Antibody mutations against a bacterial GYD domain-containing protein

The target is a bacterial GYD domain-containing protein: MSTYILFGTYSQDALKKISPRRTAGAAALIKKHGGELKAGYALLGKVDIILIADFPDNAKAMKASIELTRQLGIGFQTAPAVSVEFFDNMMS

The starting antibody Fv, numbered sequentially along each chain, is: VH: EVQLVESGGGLVQPGGSLRLSCAASGFSIKYSYMSWVRQAPGKGLEWVSVISLFGGTSYADSVKGRFTISRHNSKNTLYLQMNSLRAEDTAVYYCARIDLSDDVWGQGTTVTVSS VL: DIVMTQSPSFLSASVGDRVTITCRASQGIGYNLAWYQQKPGKAPKLLIYAADSLASGVPSRFSGSGSGTEFTLTISSLQPEDFATYYCQQETGNPPWTFGQGTKLEIK

Computed backbone of the complex, before any changes:
């Protein structure tokens, strides 16, 4: 399992339909593609929402990101990530 | 297959306590949006409680302070602890996983609060 | 709490009829409304979410509309299996997620 950060930007239609059910749907869709949603934050700024999720590999993460975009109307850009602790160890 | 099975219902006297269980299969209850809904005999649906993806909880005013929703991730089970039970708590209790377009509901467990 | 009021509470109709059920919220809820169908002795079944979106596996004769405080469930051509009780529910980010009192739809 590897960590991915999903950066979301709302469309106008998605902005109208902000809801707890949509957030639950995101978590369920991530699980459907072999992932697990770990955290989510709404943001002030250029990006509207961040989801932090684990996926088995890039292919699963990519498919989930596309399906989230298709079903929720939120444009997701997805990046692989490591913990700061792992990063510090890797660079020593 | 995705499935929810409630248990722990029964007959209890007013002022008593009961813990309902909702066993999940086919998906992980960790980081799932889970809800309890009840229906008194011959009456409509009443929302009872929800536990959000990351553990935030909310309750209907009629049960606040008496009922506690929780989950046990290693047992893949949702709980509803019901204390200080009243006759008006008599109902069928359903658990549900909330999804965007495809909710999962259990078949319900019956709680009867009677002297 | 947001009070959800359904109208009518009881409706009698024939197979093939167009049926409309209304739900009013005591304050604005945007699009955060779900419709459920319930048959006797069964758990509720989701029909409509987000006011106007059809749930998985639900026939296209069901549709939802509205936003804010006024919402409508429509069955375009009533079928025998549609005789049930229908509930609206508000699902905003502000619980409690209250249900309407229900509308019982019976065969004429």
């Amino acid at each position: 399992m590897s960590t991915y950060i999903l950066f979301g930007t709302y469309s106008q239609d998605a902005l109208k339909k902000i809801s707890p059910r949509r957030t639950a749907g995101a978590a369920a869709l991530i699980k459907k593609h072999g992932g697990e949603l770990k955290a989510g934050y709404a943001l002030l700024g250029k990006v509207d929402i961040i989801l932090i999720a684990d996926f088995p590999d890039n292919a699963k993460a990519m498919k989930a990101s596309i399906e989230l975009t298709r079903q929720l109307g939120i444009g997701f850009q997805t990046a692989p990530a490591v913990s700061v602790e792992f990063f510090d160890n890797m660079m020593s | 297959e995705v499935q929810l099975v409630e248990s722990g219902g029964g007959l209890v006297q007013p002022g008593g306590s009961l813990r309902l269980s909702c066993a999940a299969s086919g998906f992980s209850i960790k980081y799932s949006y889970m809800s309890w809904v009840r229906q008194a005999p011959g009456k409509g649906l009443e929302w009872v409680s929800v536990i959000s993806l990351f553990g935030g909880t909310s309750y209907a005013d009629s049960v606040k302070g008496r009922f506690t929703i929780s989950r046990h991730n290693s047992k893949n089970t949702l709980y509803l602890q019901m204390n200080s039970l009243r006759a008006e708590d008599t109902a069928v209790y359903y658990c549900a996983r909330i999804d965007l377009s495809d909710d999962v509901w259990g078949q319900g467990t019956t709680v009867t609060v009677s002297s | 709490d947001i009070v959800m009021t359904q109208s009518p509470s009881f409706l009698s109709a024939s197979v093939g009829d167009r049926v409309t059920i209304t739900c009013r919220a005591s304050q604005g809820i945007g699009y955060n409304l779900a419709w459920y169908q319930q048959k006797p002795g069964k758990a509720p079944k989701l029909l409509i979410y987000a006011a106007d979106s059809l749930a998985s596996g639900v026939p296209s004769r069901f549709s939802g509309s509205g936003s804010g405080t006024e919402f409508t469930l429509t069955i375009s051509s009533l079928q025998p299996e549609d005789f049930a009780t229908y509930y609206c529910q508000q699902e905003t980010g502000n619980p409690p997620w209250t249900f309407g009192q229900g509308t019982k739809l019976e065969i004429k």

All structures and outcomes here are computed predictions, and none is a laboratory measurement.

1. We begin with VL Y31K/Y49N, which ranks far worse than the starting design, our running best. VL Tyr31 originally packs against the target's Lys16 and Lys17, and VL Tyr49 against its Arg21. The variant cannot be placed reliably, but losing both rings and adding positive charge beside two lysines plausibly hurts.

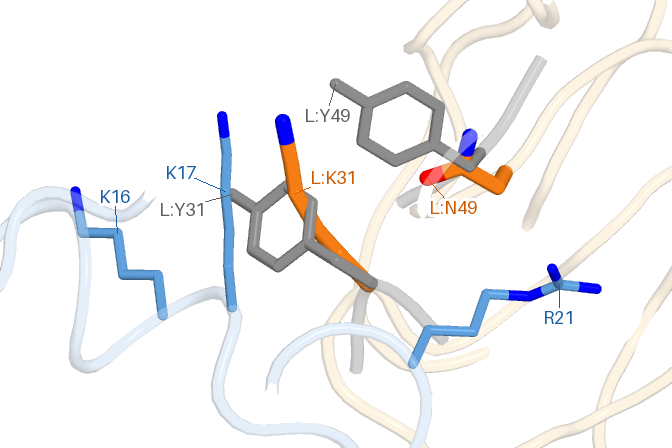
VL Y31K/Y49N near target Lys16, Lys17 and Arg21, with old side chains gray, new ones orange and target residues blue. Here and below, any dashes link polar atoms that lie close in one sampled model; the discussion ignores those that don't recur across predictions.

2. With VH Y33R and VL E91R, the design ranks much worse. In the running best, VH Tyr33 rests on the target's Pro20 and Ala24, while VL Glu91 forms a salt bridge with its Arg21. No dependable pose emerges. One arginine would face a nonpolar patch, and the other would turn attraction into repulsion.

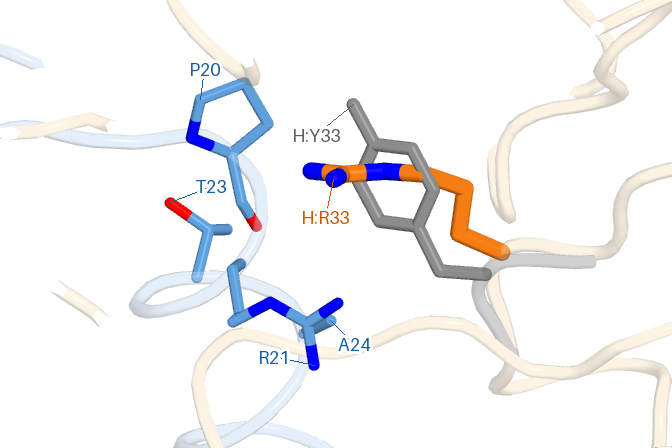
VH Y33R, laid onto the earlier design's pose, beside target Pro20, Arg21, Thr23 and Ala24.

3. VH L100I/D103P with VL Y31R also ranks far worse. VH Leu100 ordinarily packs on the target's Arg21, and VH Asp103 pairs with its charge. The new arrangement is uncertain, but proline cannot make that salt bridge and may distort CDR-H3, while VL Arg31 would approach the target's lysines.

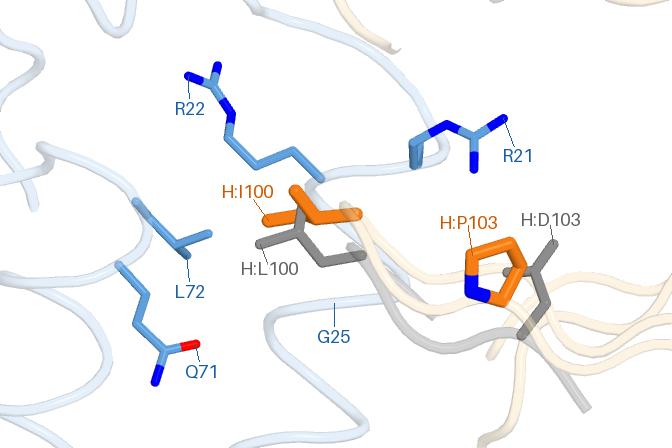
VH L100I/D103P near target Arg21, Arg22 and Leu72.

4. Next, VH D99F with VL Y31L ranks worse. VH Asp99 hydrogen-bonds to the target's Arg21 through its backbone, which phenylalanine could in principle do too. Without a trustworthy pose, we cannot tell whether the added bulk or the loss of the VL Tyr31 ring is responsible.

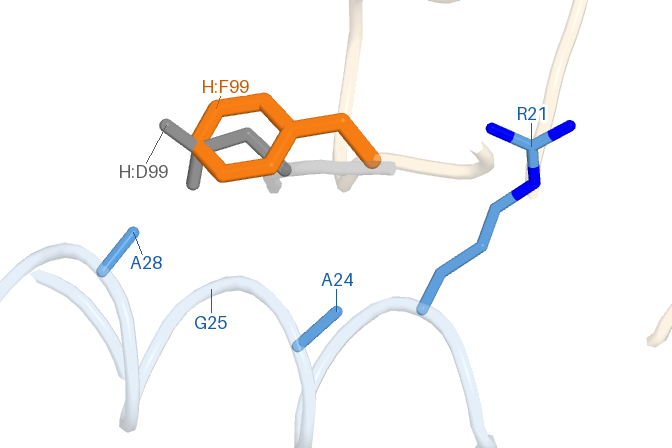
VH D99F beside target Arg21, Ala24, Gly25 and Ala28.

5. VH K30R/Y31H/L100M leaves the ranking about the same. VH Arg30 adds a salt bridge to the target's Glu36 but remains near its positive Lys38. VH His31 hydrogen-bonds to target Glu36 and the Leu37 backbone, giving up the tyrosine's broader packing and bond to target Lys31. VH Met100 bonds to target Arg21 through its backbone and shifts the packing to Arg22 and Leu72. Gains and losses may cancel, and the running best stays.

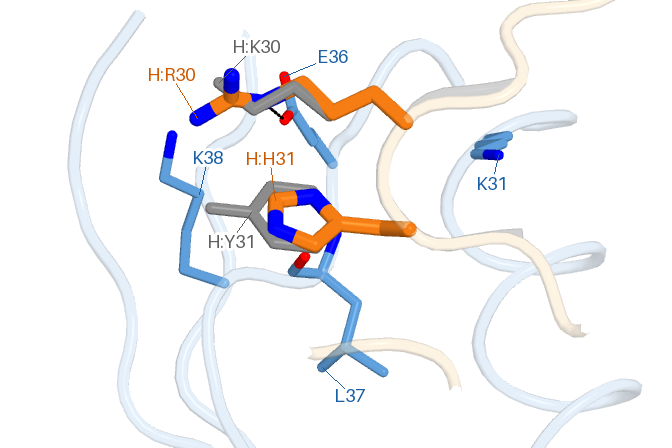
VH K30R/Y31H near target Lys31, Glu36, Leu37 and Lys38.

6. For VH Y33E/D99N, the ranking is far worse. The predicted placement is unreliable, so we can only reason from the old contacts. Asparagine could preserve the backbone bond to the target's Arg21, but glutamate seems a poor match for its nonpolar Pro20 and Ala24.

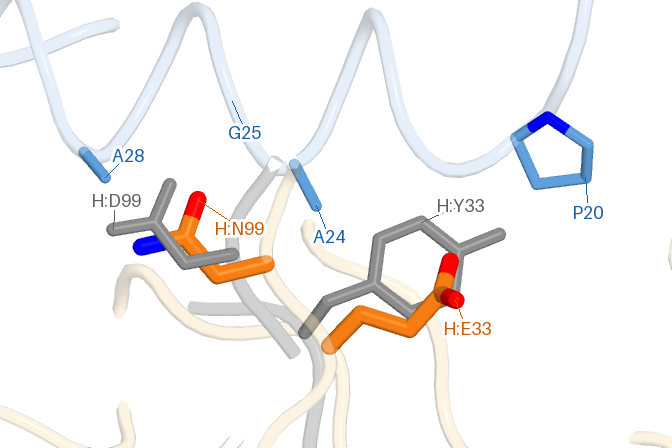
VH Y33E/D99N near target Pro20, Ala24, Gly25 and Ala28.

7. VH D99S/L100Y ranks roughly level and is not kept. VH Ser99 retains the backbone bond to the target's Arg21, suggesting that the acidic side chain is dispensable. VH Tyr100 extends the packing from target Arg21 to Arg22 and Leu72, but VH Ser28, Lys30 and Tyr31 lose their backbone bonds to target Lys31.

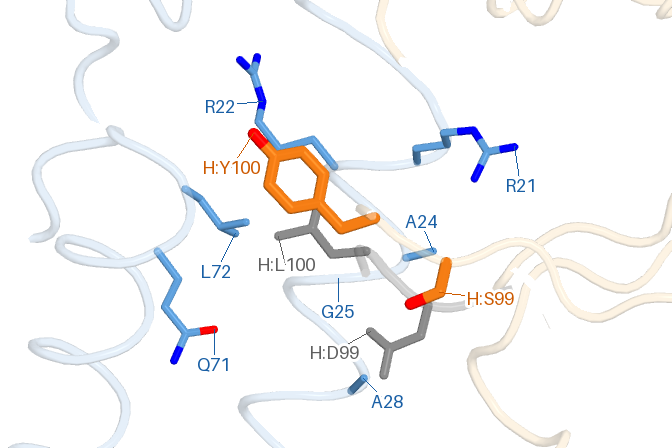
VH D99S/L100Y near target Arg21, Arg22, Ala24 and Leu72.

8. Combining VH Y33K with VL A50V/T92S ranks much worse. VL Ala50 and Thr92 originally only graze the target's Lys17 and Pro20, respectively. The variant's contacts are unresolved, but this is another poor result with charge at VH 33, hinting that target Pro20 and Ala24 prefer a nonpolar neighbor.

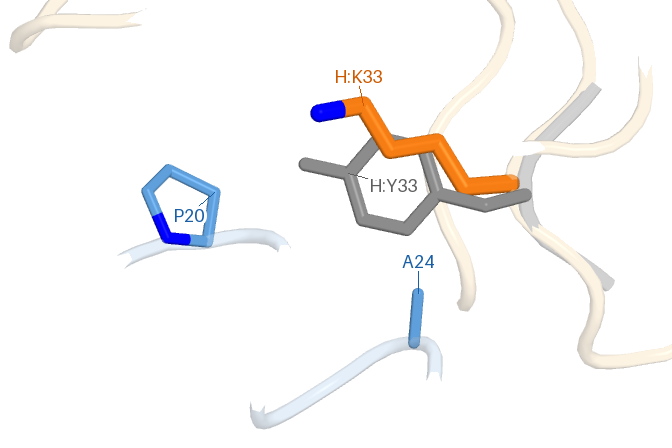
VH Y33K beside target Pro20 and Ala24.

9. The design with VH L53Y and VL Y31D/E91D ranks worse. VH Tyr53 keeps the leucine's contact with target Ala27, trades Thr23 for Leu37, and bonds to the Leu37 backbone. VL Asp31 leaves target Lys16 but gains a salt bridge to Arg22, and VL Asp91 still pairs with target Arg21. Meanwhile, the CDR-H1 backbone bonds to target Lys31 disappear, so the new contacts may come at the expense of the overall fit.

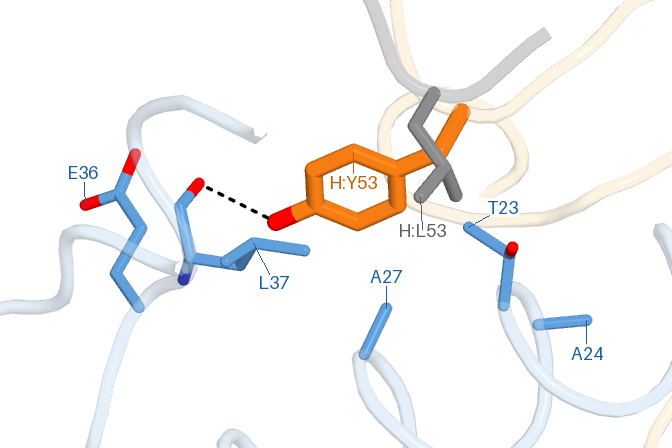
VH L53Y near target Thr23, Ala27 and Leu37.

10. VH S28T/Y33L ranks better and becomes the running best. VH Leu33 covers the target's Pro20 and Ala24 as tyrosine did, suggesting that a smaller hydrophobic side chain suffices. VH Thr28 only brushes target Lys31, and VH Tyr31 and Ser32 lose their hydrogen bonds to that lysine. The contacts alone do not explain the gain.

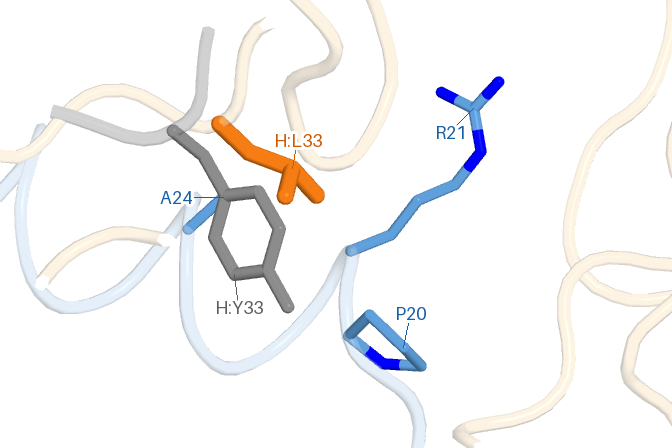
VH Y33L beside target Pro20, Arg21 and Ala24.

11. Adding VH Y31N and VL W97R ranks better again, and both are carried forward. VH Asn31 exchanges packing on the target's Glu36 for a backbone bond to its Lys31, and VH Thr28 and Ser32 now bond to that lysine too. VL Arg97 largely gives up the tryptophan's contact with target Pro20. The restored bonds may account for the gain, though neither mutation is tested alone.

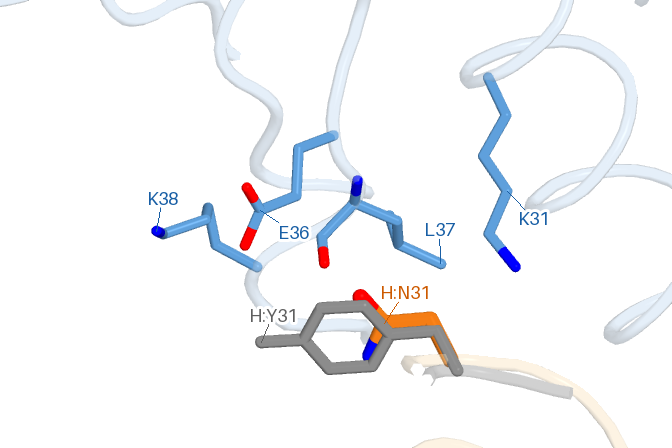
VH Y31N near target Lys31, Glu36, Leu37 and Lys38.

12. With VH S32L/M34F/D99S, the design ranks better, giving a new running best. Where serine hydrogen-bonded to the target's Lys31, VH Leu32 packs on Ala27, Ala28 and Lys31 of that helix. VH 34 makes no lasting target contact before or after. VH Ser99 keeps the backbone bond to target Arg21, and VH Leu100 adds its own. Some contacts go, including the VH Lys30 salt bridge to target Glu36 and VH Leu33's packing on target Pro20. Covering the alanines plausibly helps, but the mutations share the credit.

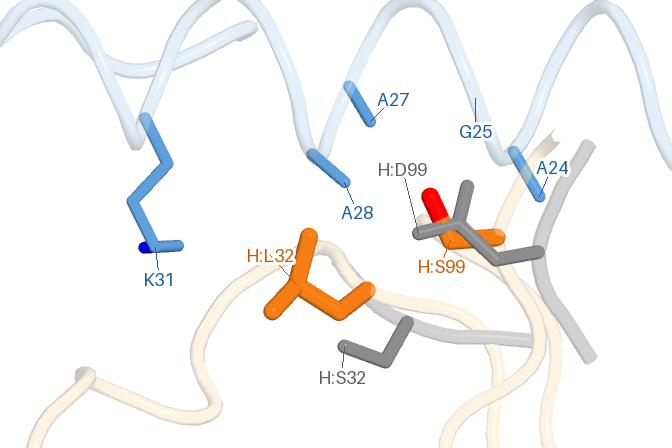
VH S32L/D99S near target Ala24, Gly25, Ala27, Ala28 and Lys31.

13. VH F54V with VL Y31L ranks far worse. VH Phe54 lies across the target's strand at Leu37, Lys38 and Ala39, whereas valine, presumably too short, holds no stable contact. VL Leu31 keeps target Lys16 but loses Lys17. A new hydrogen bond from VL Ser53 to target Lys17 apparently cannot replace the aromatic packing.

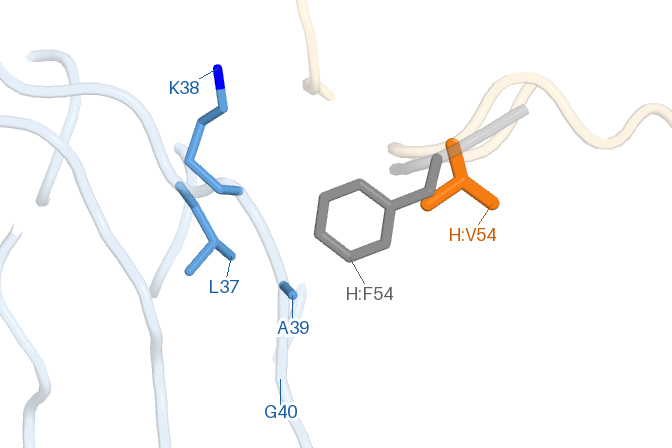
VH F54V beside target Leu37, Lys38, Ala39 and Gly40.

14. A much worse ranking follows VH N31D/S99T. In the running best, VH Asn31 hydrogen-bonds to the backbone of the target's Leu37. Aspartate loses that bond and sits near the negative target Glu36, while VH Thr28 loses its backbone bond to target Lys31. VH Thr99 keeps its bond to target Arg21 and adds packing on Ala28, so the aspartate is the likelier cause.

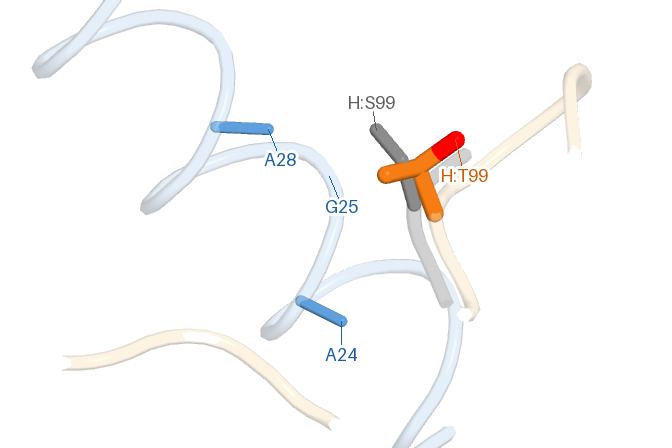
VH S99T near target Ala24, Gly25 and Ala28.

15. VH T28V/L32E with VL E91I ranks far worse. VH Val28 keeps only the backbone bond to the target's Lys31. VH Glu32 gains a salt bridge to that lysine but leaves target Ala27 and Ala28. VL Ile91 cannot pair with target Arg21, which also loses its contacts with VL Tyr49 and the VH Leu100 backbone. The new charge pair seems a poor exchange for these losses.

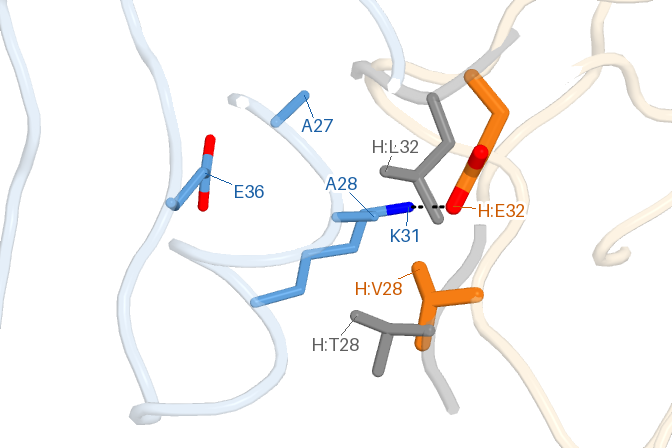
VH T28V/L32E near target Ala27, Ala28, Lys31 and Glu36.

16. VL Y31N/N32V ranks worse. VL Asn31 replaces packing on the target's Lys16 and Lys17 with a hydrogen bond to the Lys16 backbone. VL Val32 packs on target Pro20, which asparagine scarcely reached. The lost ring may outweigh these gains, since every variant replacing VL Tyr31 ranks worse, although always alongside other mutations.

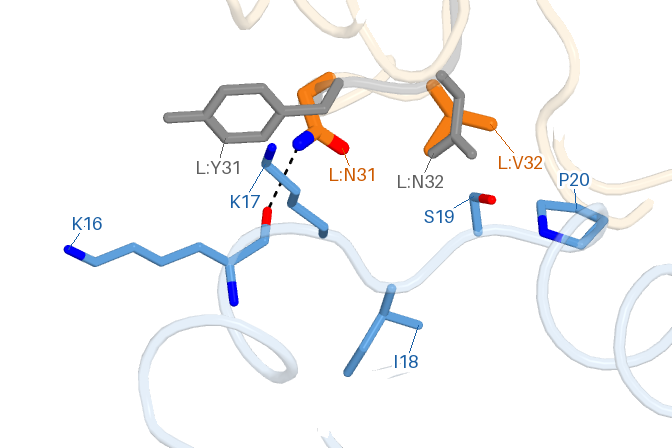
VL Y31N/N32V near target Lys16, Lys17 and Pro20.

The best design overall comes from step 12 and carries VH S28T/Y31N/S32L/Y33L/M34F/D99S and VL W97R. It ranks far better than the start, with moderate confidence in its predicted interface.

Its sequence is: VH: EVQLVESGGGLVQPGGSLRLSCAASGFTIKNLLFSWVRQAPGKGLEWVSVISLFGGTSYADSVKGRFTISRHNSKNTLYLQMNSLRAEDTAVYYCARISLSDDVWGQGTTVTVSS VL: DIVMTQSPSFLSASVGDRVTITCRASQGIGYNLAWYQQKPGKAPKLLIYAADSLASGVPSRFSGSGSGTEFTLTISSLQPEDFATYYCQQETGNPPRTFGQGTKLEIK

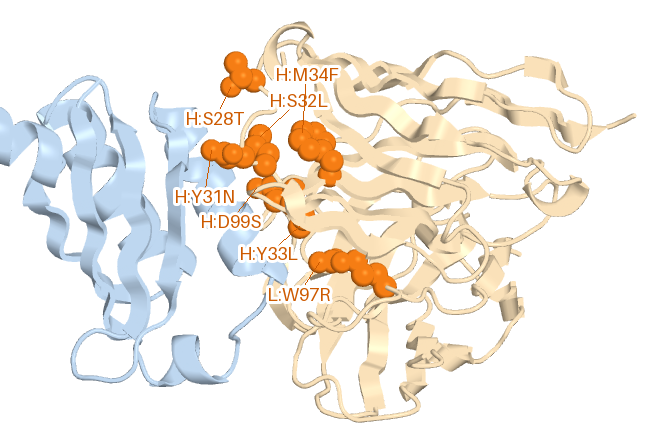
The final complex, with the target pale blue, the binder pale orange and side chains that differ from the start as orange spheres.

So what does this target want? The predictions favor enclosing its Arg21 with acidic VH Asp103 and VL Glu91, packing from VL Leu46 and Tyr49, and hydrogen bonds from VL Tyr36 and the backbone of VH 99 and 100. Along the target's helix from Thr23 to Ala28, they favor hydrophobic side chains, here leucines at VH 32, 33 and 53. Aromatic rings suit VH 54, against the target's strand, and VL 31, against its Lys16 and Lys17, with VL Asp52 pairing with the latter. Small, neutral polar residues suit VH 28 and 31, bonding to target Lys31 and the Leu37 backbone.

With the caution that mutations were always tested in combination, the predictions argue against charge at VH 33, acids at VH 31 or 32, replacing the rings at VH 54 or VL 31, and removing either acidic partner of the target's Arg21.